Target, the PTS ascorbate transporter subunit IIB from the Terrabacteria group: MNKLNILFVCGAGLGSSFAAQMSTEDVLNKLGVEAKLDHVDISSAVSMKPDIIITAENFRSQFEKFSLDSSTDIIYLRNIVSKPEIEEKITPVLTAKGVM

Starting nanobody (VHH): QVQLQESGGGLVQPGSSLRLSCAASGFTFSESFMHWVRQAPGKGPEWVSIINDDGGKANYATSVKGRFSISRDNPSKTLYLQMNSLRPEDSAVYYCARDRAYGDEDDYGIDYDYRGQGTQVTVSS

Predicted structure:
Amino acid sequence: MNKLNILFVCGAGLGSSFAAQMSTEDVLNKLGVEAKLDHVDISSAVSMKPDIIITAENFRSQFEKFSLDSSTDIIYLRNIVSKPEIEEKITPVLTAKGVM
Amino acid sequence: QVQLQESGGGLVQPGSSLRLSCAASGFTFSESFMHWVRQAPGKGPEWVSIINDDGGKANYATSVKGRFSISRDNPSKTLYLQMNSLRPEDSAVYYCARDRAYGDEDDYGIDYDYRGQGTQVTVSS
């Protein structure tokens, strides 16, 4: 069973990255999915080729400057702690990756 | 209006414990992630800890991990920081702050604009 690698990219400061990570952990627990979670800057997230990048909507234009690996999915959140938004957006990605 | 009022600081000896409190009003406390930050003289703010909305998850700066514990009581709209094994380098004014959890502008993250006056912790050697 492959453990997904999920990277969070938020603005400066550790707090917002932990907030998104905490809400995502709750959603993954509800869905019964295990993943390795970490938070990094934009360039590291792209170069590390994770399974999923989770970031805020205001980073969309910055991420669009990069060519993502074809196996990497990116999720943009309007509210980075919203469990309903996270669940809605991550579920089809997890299904496509065969972990749920 | 967001209002935060910190209390529980004091002058203590190294190795002592203190419990800080933060009374919140003017926003839906039970839906907000909360932080503790501290600021020593001549230094910028240092992030200390975060707790999620229901109190089930928390994280800490490396410098305090294993010594400090963040908690909350949503019915009383109160945030806490239990500080054990205090060191002189923990001396600072401690503030609580809410997290702005929106990503549509560059103003999400710790809301430094609505901190209270803070509570002074002094650990004398």

The site on the target spanned a helical stretch from L14 to D26, the loop preceding it, a patch around A56 to N58, and the loop from R78 to V81. In the starting nanobody, F33 and H35 (CDR1), W47 (framework), and I50, K57 and N59 (CDR2) lay against the helical stretch, while CDR3 reached target N58 and the R78 loop.

Residues are numbered sequentially along each chain, not by an antibody scheme, and all mutations were in the binder. Structures and binding effects alike were computed, and none was tested experimentally. Each variant was compared with the incumbent, the best design up to that point.

## Variant 1

N52D in CDR2 with D99I in CDR3 ranked worse than the start. N52 had only grazed target M22 and D26, and D99 target S16. The variant could not be placed reliably, so repulsion between the new D52 and target D26 remained a conjecture.

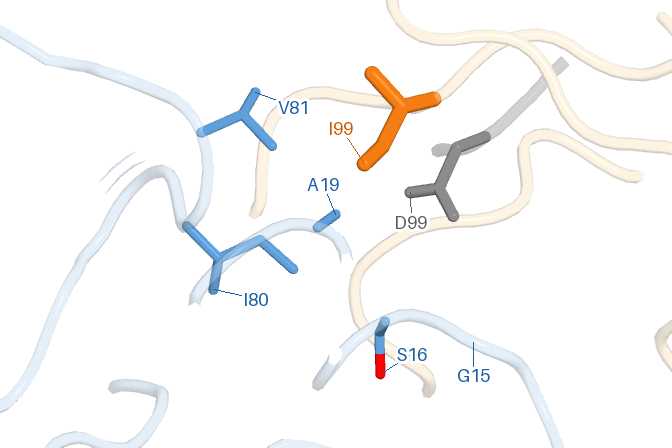
D99I near target S16, A19 and I80, with the old side chain gray, the new one orange and target residues blue. Dashes in these pictures mark polar contacts in a single prediction; the text counts only contacts that most of the models share.

## Variant 2

K57A, D99P and Y102P together brought a large predicted loss. Alanine could not replace the salt bridges from K57 to target E25 and D26, and the prolines may have distorted CDR3. No dependable complex emerged to separate these possibilities.

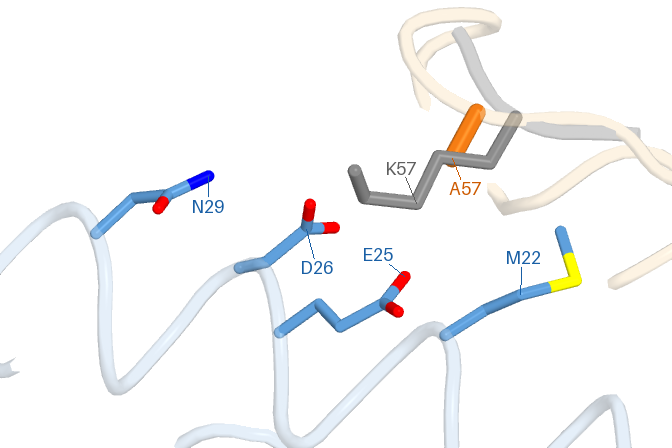
K57A beside target M22, E25 and D26.

## Variant 3

With N52E, Y102T and Y108W, predicted affinity fell sharply. Y108 in CDR3 had rested against target C10, A56, N58 and F59, where tryptophan may have been too bulky. The other positions had made little contact, and the new binding geometry was uncertain.

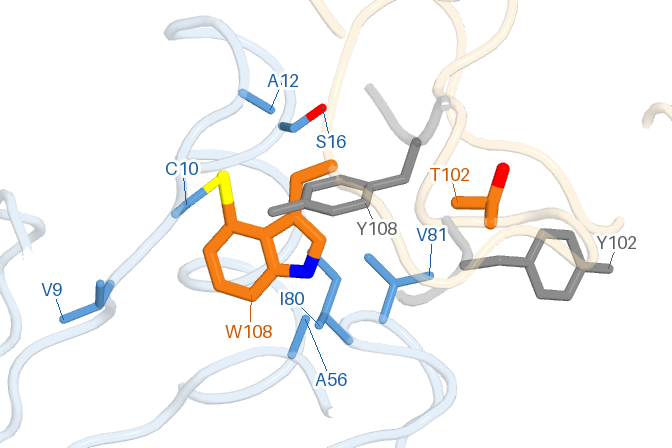
Y108W and Y102T with target C10, A56 and I80.

## Variant 4

I50Q, Y102E and Y108F ranked far worse. I50 had covered target A19 and M22, a nonpolar surface probably ill suited to a glutamine amide. Without a trustworthy model of the complex, no single mutation could be blamed.

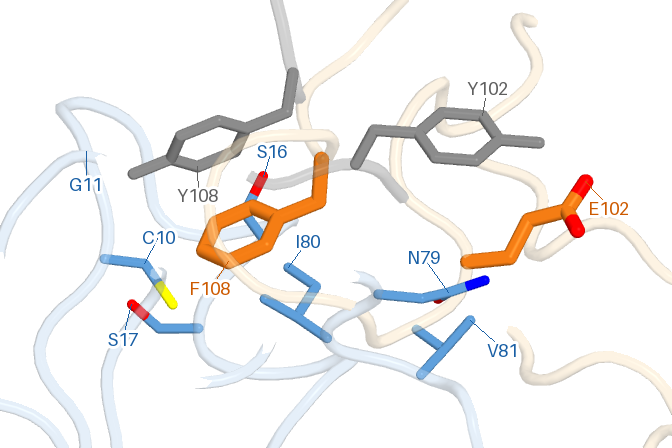
Y108F and Y102E, overlaid on the earlier pose, near target C10, N79 and I80.

## Variant 5

D106E in CDR3 was predicted to boost binding and became the incumbent. Glutamate kept the charge and added a methylene group. Both side chains merely brushed target N58, so the contacts did not explain the gain.

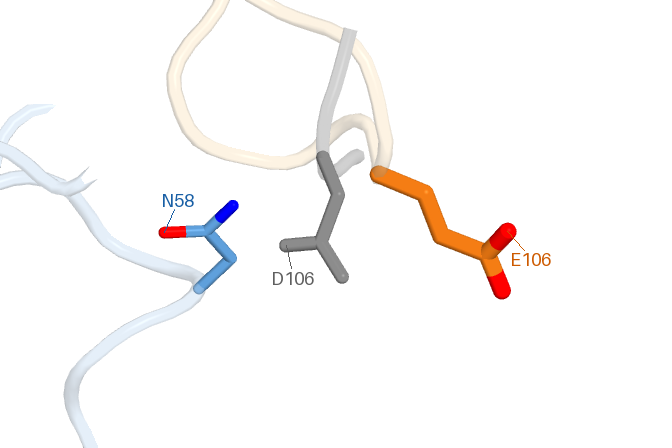
D106E beside target N58.

## Variant 6

F33R, G103R and Y108F were predicted to diminish binding. R33 gained a hydrogen bond to target S23 but gave up packing against target V81. R103 lost the backbone hydrogen bonds that glycine had made with target E57, N58 and R78, and F108 lacked the hydroxyl that had bonded to the backbone of target G11. The backbone bond from binder A101 to target I80 and the salt bridge from binder K57 to target D26 also disappeared, suggesting a wider loosening.

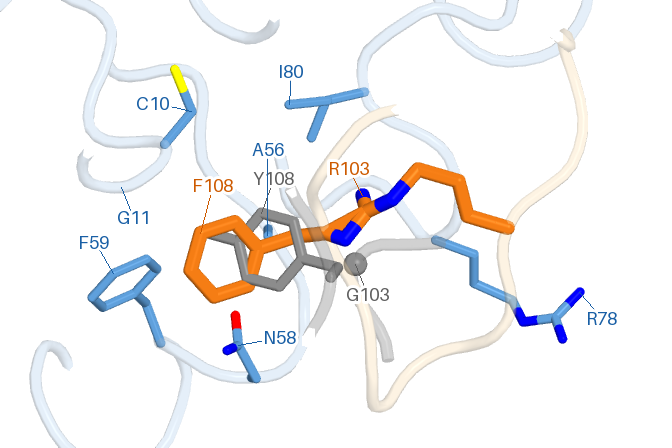
Y108F and G103R among target G11, N58, F59 and R78.

## Variant 7

Pairing K57Y with G103Y was predicted to be severely damaging, and no convincing binding mode was found. As in variant 2, the positive charge facing target E25 and D26 was removed, a plausible cause that was not tested alone.

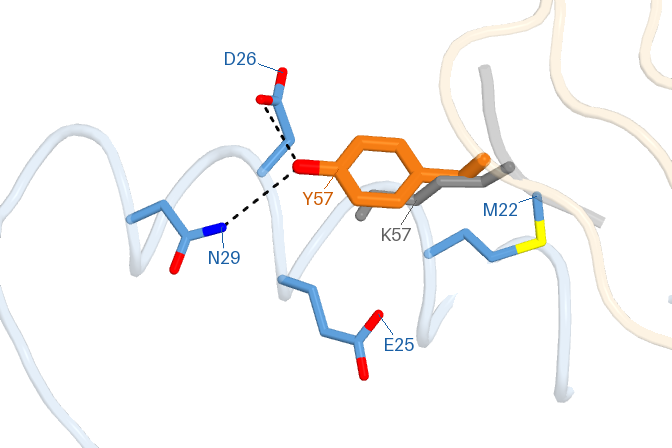
K57Y facing target M22, E25 and D26.

## Variant 8

I110D in CDR3 ranked worse. Both residues sat at the fringe, near target A12, and the clearer changes lay elsewhere. Binder D111 gained a hydrogen bond to target S16, but binder A101 stopped packing against target V81, and binder D104 lost its contact with target E57 and its salt bridge to target R78. The added charge may have shifted the loop.

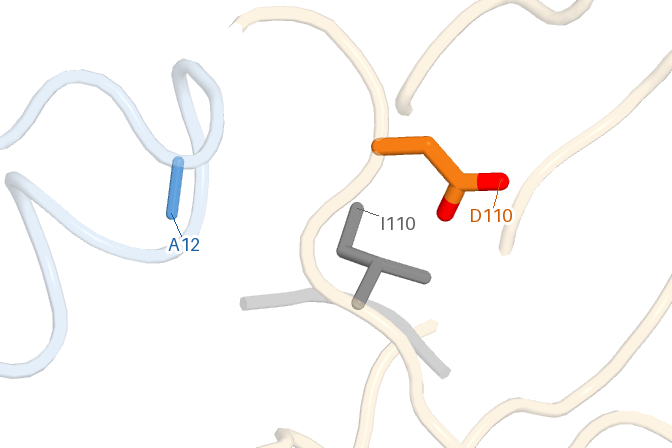
I110D near target A12, with the old binder laid onto the new pose.

## Variant 9

Predicted affinity dropped steeply with H35Y, N59I and A101V. The original residues had lain against target G15, F18 and V81, respectively. Larger or branched replacements might have crowded these contacts, although the modeled complex was too uncertain to show it.

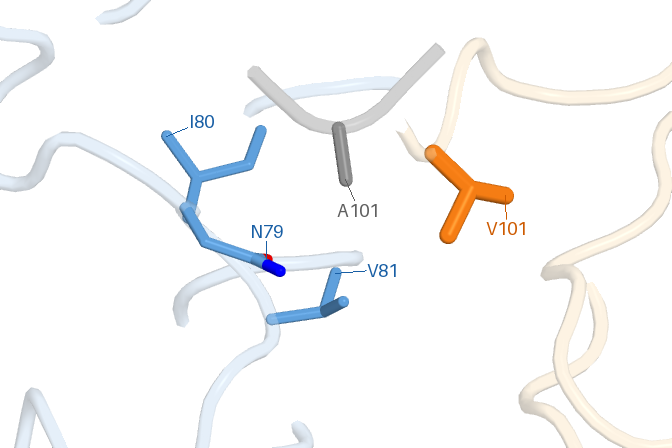
A101V, overlaid on the earlier pose, beside target N79, I80 and V81.

## Variant 10

E106D with I110D gave a predicted loss. No reliable structure was available to interpret, but the result agreed with the single mutations: it undid variant 5 and repeated variant 8.

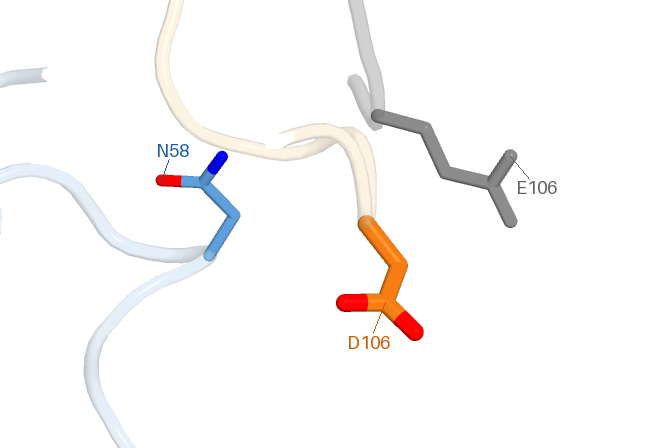
E106D next to target N58.

## Variant 11

A101D and Y108F ranked far worse, with no credible placement on the target. Aspartate put a charge beside the nonpolar target residues I80 and V81, and phenylalanine removed the hydroxyl that had reached target G11. Either could have contributed.

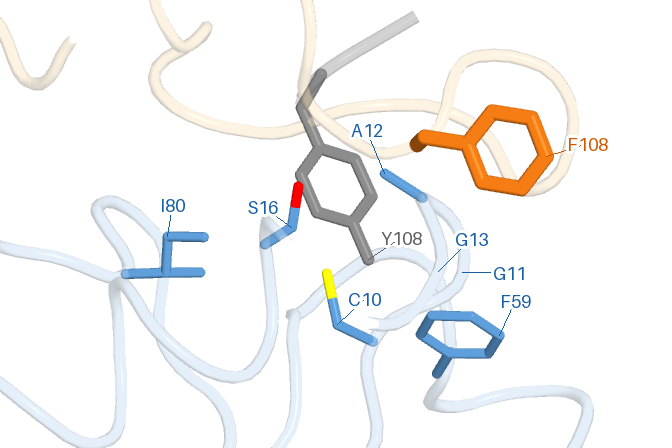
Y108F, overlaid on the earlier pose, near target C10, G11 and F59.

## Variant 12

D99L, G103Y and E106D produced a large predicted gain, and all were carried forward. L99 packed against target S16 and A19, which aspartate had hardly reached. Y103 settled against target A56, N58 and I80, keeping the backbone bond to target R78 while losing those to target E57 and N58. D106 made no lasting contact.

Elsewhere, binder D107 gained a backbone hydrogen bond to target N58, binder Y108 left target A56, and binder E105 came close to the like-charged target E57. Added nonpolar packing probably outweighed the losses, though no mutation was isolated. G103Y had also appeared in variant 7, and the similar D99I in variant 1, so the accompanying mutations seemed to matter.

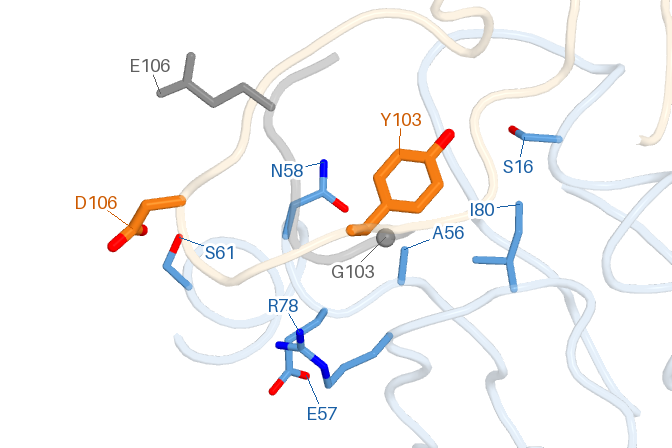
G103Y and E106D with target A56, N58, R78 and I80.

## Variant 13

E105V with I110D was predicted to be advantageous, and both entered the incumbent. Valine packed against target E57, replacing a close approach between negative charges, while position 110 stayed marginal near target A12. Since I110D alone had ranked worse, relief of repulsion was the likelier explanation, although that test had used a different CDR3 background.

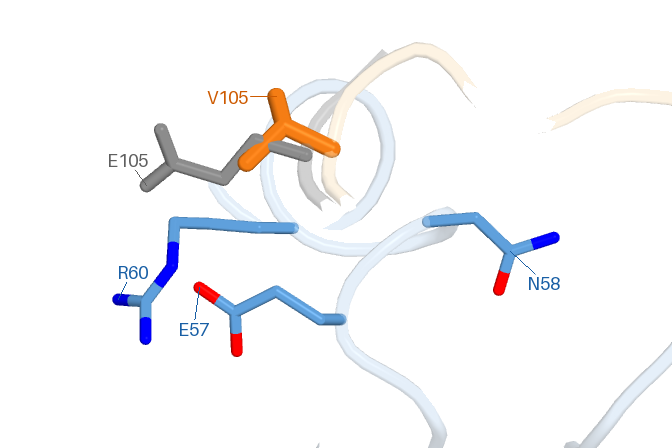
E105V beside target E57, N58 and R60.

## Variant 14

H35T, A101W and D111W were predicted to diminish binding greatly. T35 no longer held contact with target G15. W111 leaned on target S16 but lost the hydrogen bonds from aspartate to the backbone of target G15 and S16. W101 kept its backbone bond and added packing against target N79, apparently too little to compensate.

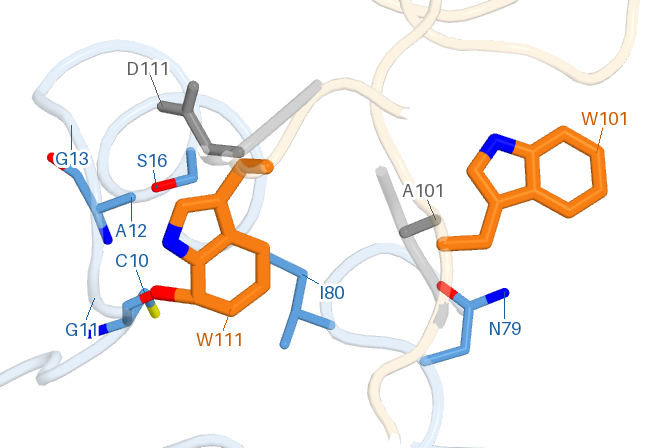
D111W and A101W near target A12, S16, N79 and I80.

## Variant 15

The combination of H35N, N52H and N59V ranked worse. H52 gained a hydrogen bond to target D26, and both H52 and V59 added packing against target M22. However, N35 drew away from target G15, binder D111 shifted from target G15 toward target A12 and G13, and binder V105 left target E57. The new contacts seemed to be worth less than those displaced.

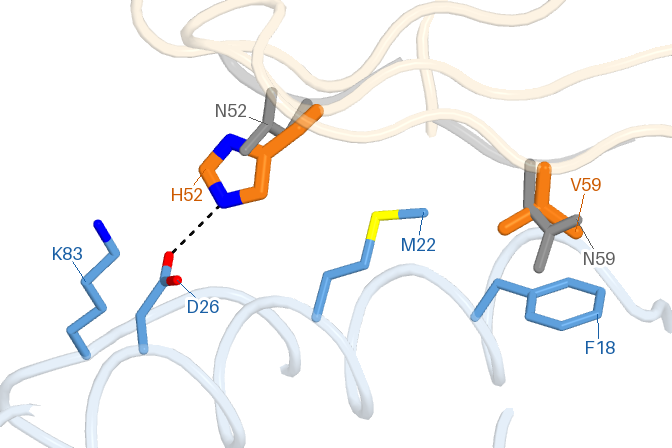
N59V and N52H against target F18, M22 and D26.

## Variant 16

A58P and A101P lowered predicted affinity. Local contacts hardly changed: P58 skimmed target M22, and P101 kept the backbone bond to target I80. The rigid rings may have acted indirectly, since binder V105 lost its packing against target E57 and binder D111 its bond to target G15.

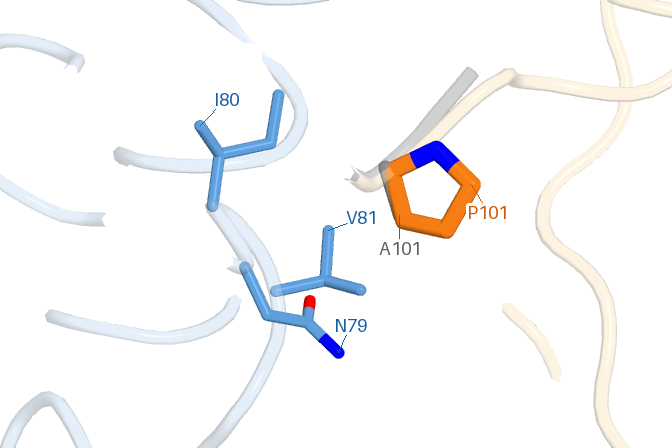
A101P alongside target N79, I80 and V81.

## Variant 17

D111N alone was predicted to be damaging. Aspartate had hydrogen-bonded to the backbone of target G15 and S16, whereas the similarly sized asparagine only lingered nearby. Backbone NH groups near the start of a helix often favor an anion, which could explain why a neutral amide fell short.

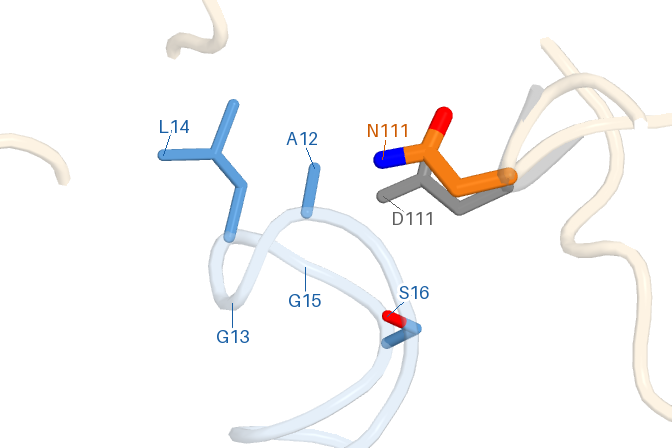
D111N beside target A12, G15 and S16.

## Variant 18

L99Y, Y103F and V105Y led to a large predicted loss. Y99 extended its packing to target I80 and V81, F103 retained the contacts of tyrosine, and Y105 moved from target E57 to target R60 and S61. Binder I50 also lost touch with target G15. Crowding was possible, but the contacts did not account for so large a drop.

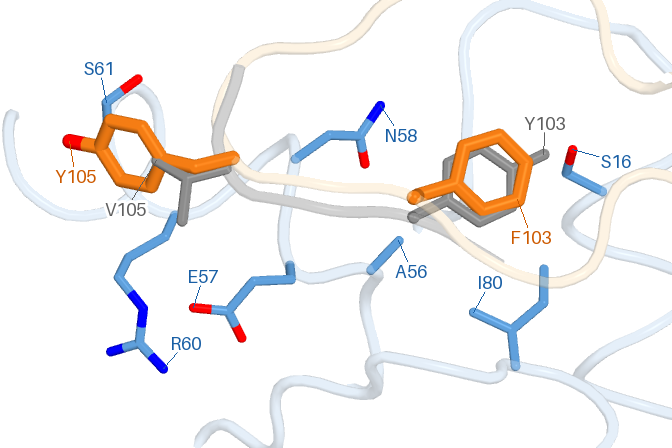
Y103F and V105Y among target A56, E57, R60 and I80.

## Variant 19

R100N with V105E ranked worse. Position 100 remained on the margin of target I80, while E105 lay against target R60 instead of target E57. This fitted a preference for valine beside the acidic target residue, though losing the charge of binder R100 may also have mattered.

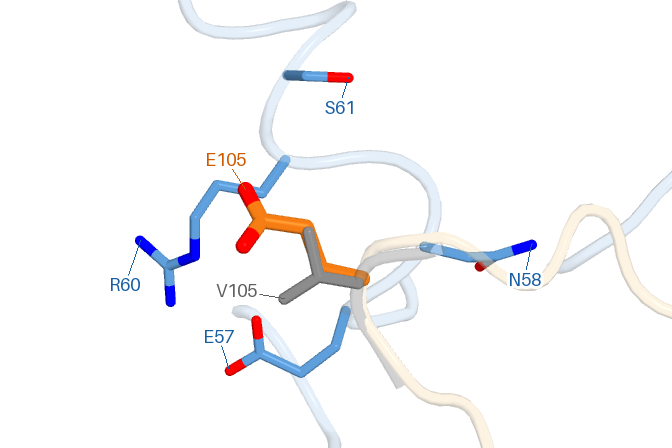
V105E near target E57, N58 and R60.

## The resulting design

Variant 13 was the best overall and ranked far better than the start. It carried D99L, G103Y, E105V and I110D, with position 106 back at its original aspartate.

Final sequence: QVQLQESGGGLVQPGSSLRLSCAASGFTFSESFMHWVRQAPGKGPEWVSIINDDGGKANYATSVKGRFSISRDNPSKTLYLQMNSLRPEDSAVYYCARLRAYYDVDDYGDDYDYRGQGTQVTVSS

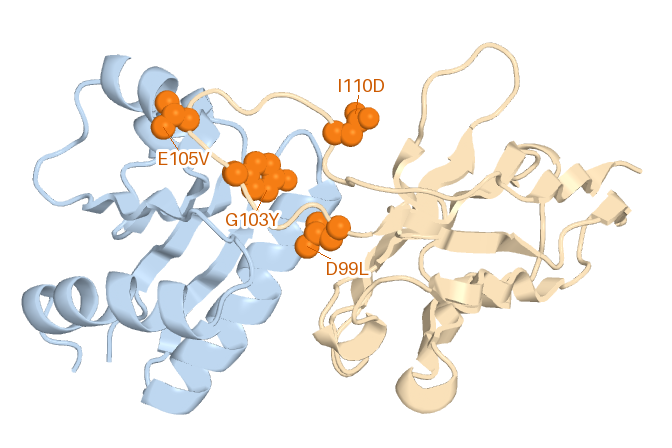
The final complex, with the target pale blue, the binder pale orange and side chains that differ from the start as orange spheres.

Against the target's helical stretch, the predictions favored nonpolar cover from binder F33, W47, I50 and L99, with H35 on target G15 and N59 on target F18. They favored charge where it had a defined partner: binder K57 opposite target E25 and D26, binder D104 opposite target R78, and binder D111 at the backbone of target G15 and S16. Of these, only D111 was tested by a single mutation.

Across the rest of the site, the preferred CDR3 had a small A101 and an aromatic Y103 making backbone bonds to target I80 and R78, and a compact, uncharged V105 beside target E57. The predictions argued against removing the charge at binder 57 or 111, placing an acid at 105, or introducing prolines or extra bulk at 35, 99 and 101, although most of that evidence came from combined mutations. Added contacts alone did not ensure a predicted gain, particularly when those around target G15 were disturbed.